Q: The target is an HMA domain-containing protein: MIGGTVFQVTGMTCSHCEASVEKAVSAIDGIKAVKANASKGEIKVKGDLTEEVVKKIKEAVSEAGFSVKD

The starting design is a 91-residue minibinder: SMREAFAEAVVEEFQGEPMRDVMREIREFARRESGIELSEEKLREAIEDHLRDHGKNALERGLTPEEAAREFHETVKEHPGPMRAIIAAAQ

A model of the two together, with the target as the first chain:
Amino acid sequence: MIGGTVFQVTGMTCSHCEASVEKAVSAIDGIKAVKANASKGEIKVKGDLTEEVVKKIKEAVSEAGFSVKD
Amino acid sequence: SMREAFAEAVVEEFQGEPMRDVMREIREFARRESGIELSEEKLREAIEDHLRDHGKNALERGLTPEEAAREFHETVKEHPGPMRAIIAAAQ
């Protein structure tokens, strides 16, 4: 994924965890694309990332059972 | 293949106390969160499948099977996300 914003995420052990985070984050209004990489501990997110949307991303990742680092 | 042999080595390294510990934690979590009772056989199979997937990723990072198994153990105990994924697979 090119041109996205990178968030560091802990707790992803496998592709199933990647899918769970991608599903949770993609449901947020304003998100155009999300790609999770468990090996790197990252997600890349495209969209209109206002301060409110960033807060919702962190909440969605937490509710899915993972953690945004930083 | 080499990736599959490494994955099986990670599963083997996890046998014994790590497996018993994670199975106990996940069964308690499933009961507490959703009232679900998991068969021991299906839960073990789901954990082993997830360990194999984790091992393939760990190989890419240059970890040994022992390091990969330890990393999986710590991550599962510290985050509910992996536990939920395993529970879904065990049903």
């Amino acid at each position: 994924m090119i041109g996205g914003t990178v968030f560091q995420v802990t707790g992803m052990t496998c592709s199933h965890c990647e899918a769970s985070v991608e599903k949770a984050v993609s449901a947020i209004d304003g998100i155009k694309a999300v790609k999770a990489n468990a090996s790197k501990g990252e997600i890349k997110v495209k969209g209109d990332l206002t301060e409110e949307v960033v807060k919702k991303i962190k909440e969605a990742v937490s509710e899915a059972g993972f953690s945004v680092k930083d | 293949s080499m990736r599959e042999a490494f994955a099986e080595a990670v599963v083997e390294e996890f046998q014994g106390e790590p497996m018993r510990d994670v199975m106990r934690e996940i069964r308690e979590f499933a009961r507490r969160e959703s009232g679900i009772e998991l068969s021991e056989e299906k839960l073990r199979e789901a954990i082993e499948d997830h360990l194999r997937d984790h091992g393939k990723n760990a190989l890419e990072r240059g970890l040994t099977p022992e390091e990969a198994a330890r990393e999986f153990h710590e991550t599962v105990k510290e985050h509910p996300g992996p536990m939920r994924a395993i529970i879904a697979a065990a049903q």

Where do they meet?

A: All structures and binding effects here are computed, not measured. The site spans the target's Thr10 strand, the Gly11–Cys14 loop, the helix starting at Ser15, and the regions around Ser39 and Glu63–Ser67. The binder uses helices 3, 4 and 5 and the loop before helix 5. Each variant alters the template, the best design so far.

Q: Is G81A+R84P likely to harm binding?

A: Yes, likely harmful. In binder helix 5, Gly81 hydrogen-bonds backbone to backbone with target Gly65, and Arg84 bonds to the target's Glu63 backbone. The variant has no reliable pose. Alanine may crowd that close approach, while proline cannot donate a hydrogen bond.

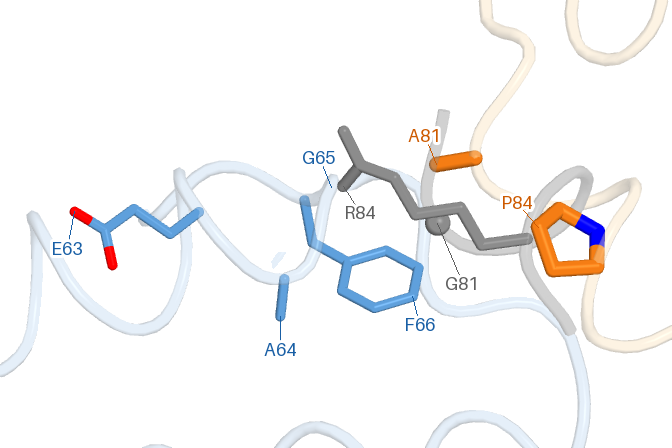
G81A+R84P near target Glu63–Phe66, with old side chains gray, new ones orange and target residues blue. The close-ups each come from a single predicted structure, whose polar contacts are dashed; only those that persist from model to model count as bonds in the text.

Q: Which is predicted to bind more tightly, H79A+R84E or the template?

A: The template. The binder's loop residue His79 hydrogen-bonds to target Thr10 and rests against Gly11 and Phe66. Alanine probably cannot reach as far, and glutamate cannot replace arginine as a donor to Glu63, though the variant's placement is uncertain.

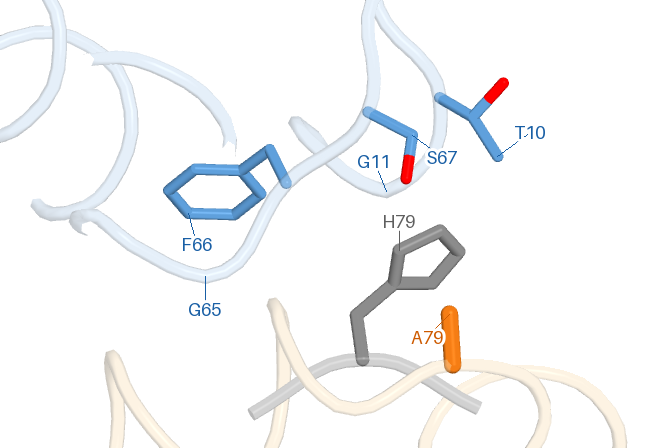
H79A beside target Thr10, Gly11 and Phe66.

Q: Following D53N+R61Y, how does predicted binding compare?

A: It is worse. In binder helix 3, Asp53 contacts target Cys14 and bonds to Ser15's side chain and backbone, while Arg61 grazes target Ser39. No dependable pose emerges. Aspartate's charge may suit the start of the target helix better than neutral asparagine.

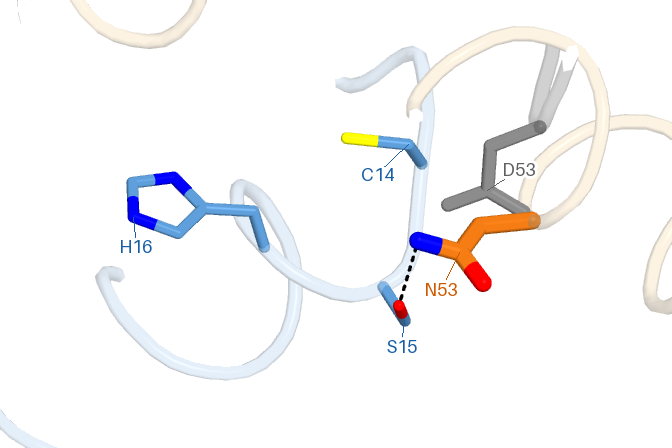
D53N beside target Cys14, Ser15 and His16.

Q: Is H50S+A85T predicted to bind worse than the template?

A: No, better, and it becomes the template. In binder helix 3, serine gives up His50's packing on target Cys14 and His16, only brushing Thr13 and Cys14. In helix 5, however, Thr85 sits against target His16 and Cys17, where alanine scarcely reached His16. That added packing may outweigh the loss.

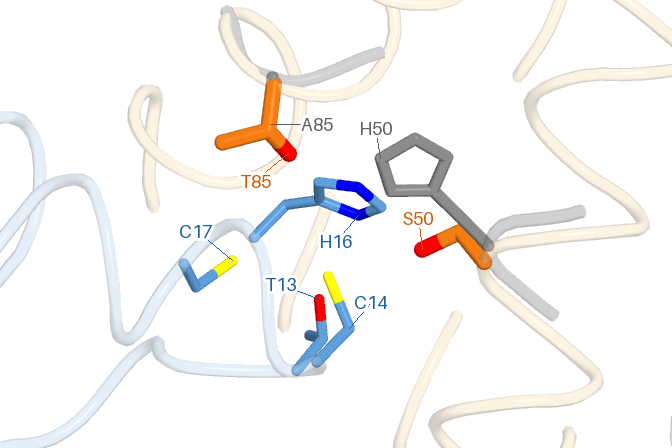
H50S+A85T around target Thr13, Cys14, His16 and Cys17.

Q: Is H79T+P82I likely to hurt binding?

A: Yes, likely harmful, with no clear pose. Threonine may be too short to keep His79's bond to target Thr10. Binder Pro82 nestles among target Thr13, Cys17 and Phe66, where branched isoleucine might fit poorly.

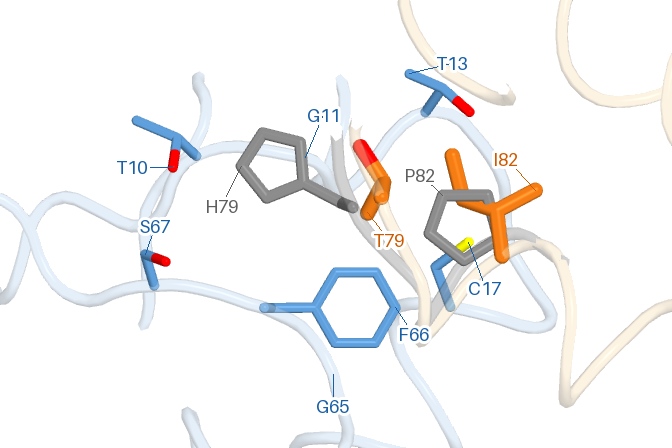
H79T+P82I near target Thr10, Thr13, Cys17 and Phe66.

Q: Between R61M+F72M and the template, which has tighter predicted binding?

A: The template, by a wide margin. Binder Arg61 only skims target Ser39, but Phe72 in helix 4 lies against target Thr13. Flexible methionine may replace that flat ring poorly, although the variant yields no trustworthy pose to check.

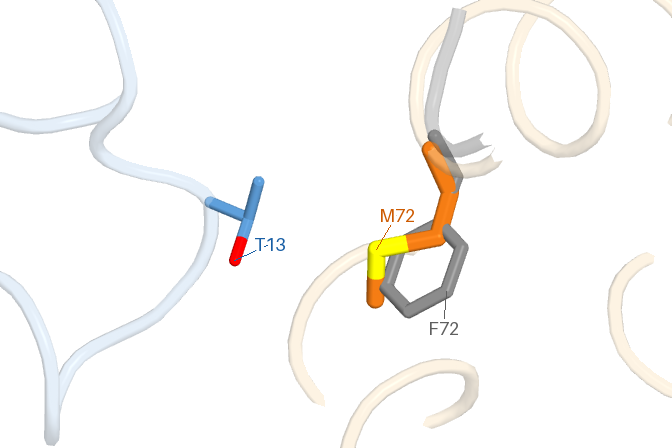
F72M beside target Thr13.

Q: How does predicted binding change with H54M+H79K?

A: It is far worse, and the pose is unresolved. His54 in binder helix 3 lightly touches target Thr13, and His79 bonds to target Thr10. Both rings give way to flexible chains, which may hold these loop and strand residues less firmly.

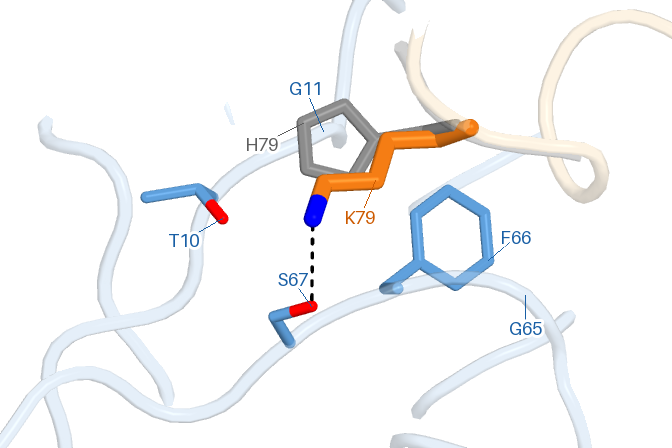
H79K beside target Thr10, Gly11 and Phe66.

Q: Is H54F+F72L expected to bind worse than the template?

A: Yes, it is worse. Binder Phe54 packs against target Thr13 more than histidine does, but Leu72 nearly loses the contact Phe72 makes with that same residue. A ring at 54 apparently does not compensate for losing one at 72.

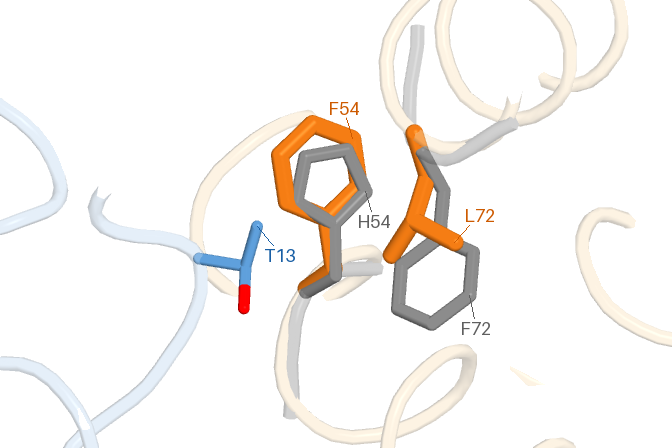
H54F+F72L around target Thr13.

Q: Is S50H+H79Y likely to impair binding?

A: No, likely beneficial, and both mutations carry forward. Restored binder His50 again packs on target Cys14 and His16. Tyr79 keeps the bond to target Thr10 and the Gly11 contact, and reaches Phe66, which His79 no longer does in the template. A ring with a polar tip seems suited here, though either mutation could drive the gain.

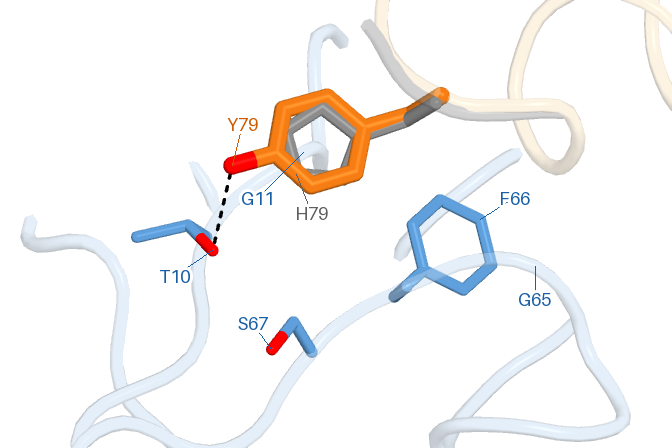
H79Y beside target Thr10, Gly11 and Phe66.

Q: Which should bind more tightly in the predictions, A46V+R61N or the template?

A: The variant, which becomes the template. Both positions lie in binder helix 3. Neither alanine nor valine at 46 contacts the target steadily. Asn61 turns arginine's glancing touch into a hydrogen bond with the target's Ser39 backbone, a plausible source of the improvement.

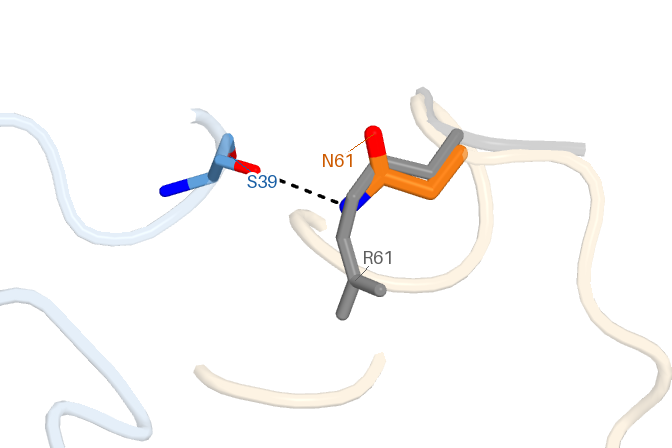
R61N beside target Ser39.

Q: After H54Y+T75H, how does the binder compare?

A: Predicted binding is much worse, with no settled pose. Binder His54 by now bonds to the target's Thr13 backbone, and Thr75 in helix 4 fits against Gly11 and Thr13. Larger side chains may break that bond or crowd the loop.

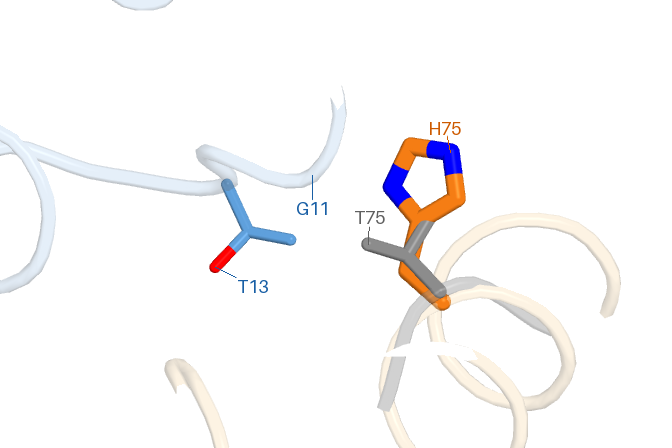
T75H beside target Gly11 and Thr13.

Q: Is F72L+G81V a worse predicted binder than the template?

A: Yes, far worse, and it cannot be placed reliably. Leucine again removes the binder ring lying on target Thr13. Valine adds bulk where Gly81 meets the target's Gly65 backbone, and may force the chains apart.

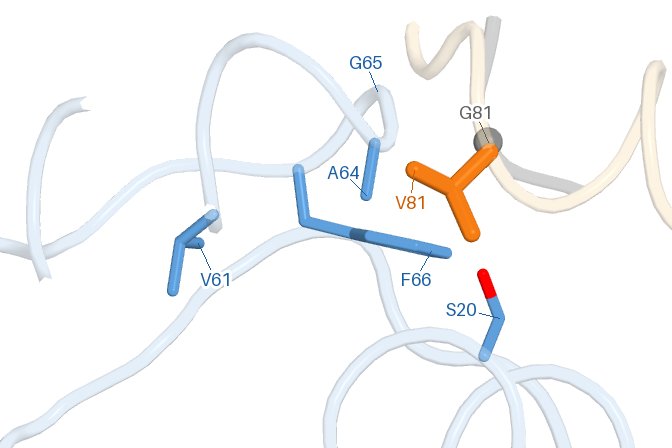
G81V laid onto the earlier design's pose, near target Ser20, Ala64, Gly65 and Phe66.

Q: Is E28R+M83R likely to be harmful to binding?

A: No, likely beneficial, and it is the new template. Binder positions 28, in helix 2, and 83, in helix 5, lack steady target contacts before and after. Neighboring Arg84 gains a bond to the target's Ala64 backbone, so the effect may be indirect; the mutated residues' own contacts do not explain it.

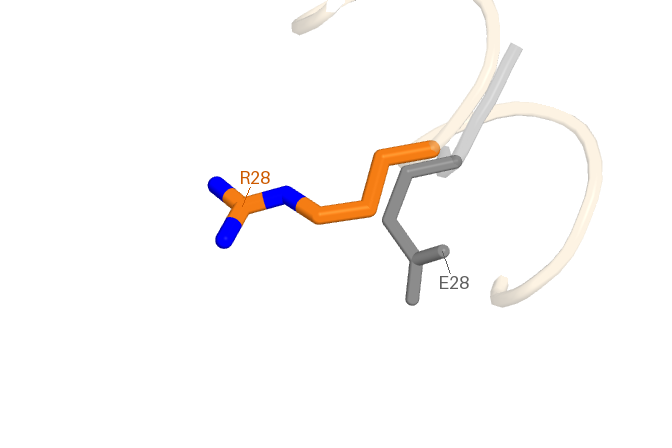
E28R, with no target residue close enough to draw.

Q: Which has the tighter predicted binding, N61H+Y79M or the template?

A: The template, by far. Binder His61 keeps the backbone bond to target Ser39 and adds packing there. Met79 still touches target Gly11 and Phe66 but loses the Thr10 bond, and Arg84 loses its bond to Ala64. Packing alone seems insufficient at 79.

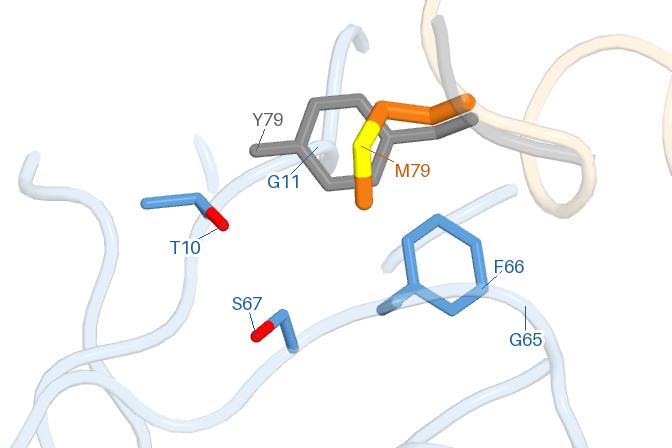
Y79M beside target Thr10, Gly11 and Phe66.

Q: Following T75N+T85E, how does predicted binding fare?

A: Far worse. Binder Asn75 retains contact with target Gly11 and Thr13, while Glu85 stays against His16 and Cys17 and adds a bond to Ser20. Binder Asn61 also gains packing on target Ser39. But the binder's His50, Glu60 and Phe72 lose contacts with Cys14, Ser39 and Thr13 respectively, suggesting that the larger side chains shift the wider fit.

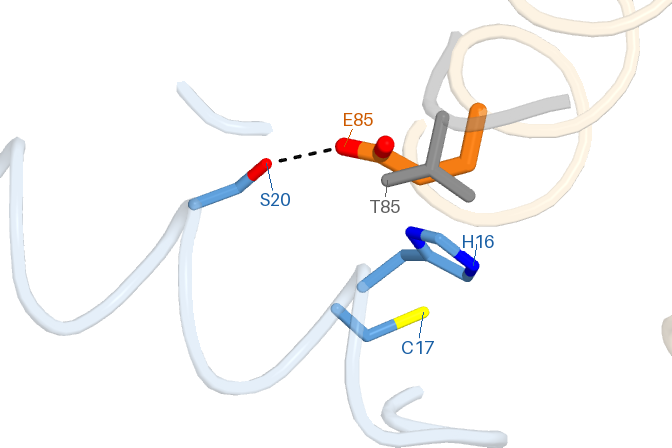
T85E beside target His16, Cys17 and Ser20.

Q: Is F72A+R84S predicted to bind worse than the template?

A: Yes, much worse, without a credible pose. Alanine removes the binder's ring from target Thr13, and serine is probably too short for Arg84's bonds to the target's Glu63 and Ala64 backbones.

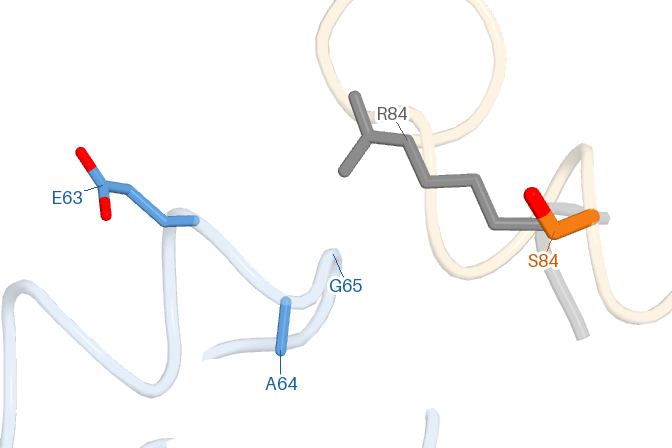
R84S near target Glu63, Ala64 and Gly65.

Q: Which design comes out best?

A: The one carrying E28R+A46V+R61N+H79Y+M83R+A85T. It has a confidently modelled interface and far better predicted binding than the start.

Its sequence is: SMREAFAEAVVEEFQGEPMRDVMREIRRFARRESGIELSEEKLREVIEDHLRDHGKNALENGLTPEEAAREFHETVKEYPGPRRTIIAAAQ

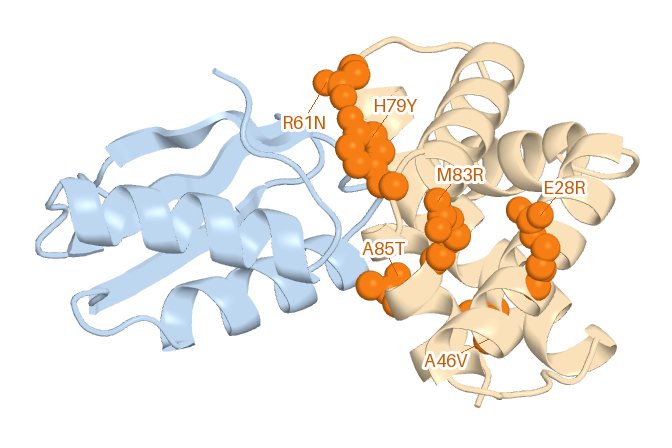
The final complex, with the target pale blue, the binder pale orange and side chains that differ from the start as orange spheres.

Q: What does this target want from a binder?

A: The predictions favor close packing around the target's Gly11–Cys17 stretch, from binder His50, aromatic Phe72, and compact Thr75, Pro82 and Thr85. They favor a hydrogen-bonding ring such as Tyr79 at target Thr10 and Phe66, and glycine at 81 against target Gly65. Polar binder residues complete the interface: Asp53 to Ser15, His54 to Thr13, Glu60 and Asn61 to Ser39, and the long donor Arg84 to the Glu63 and Ala64 backbones.

They disfavor added bulk at binder positions 75 and 81, losing the ring at 72 or 79, and replacing Arg84. Because the mutations come in pairs, each single-position preference remains an inference.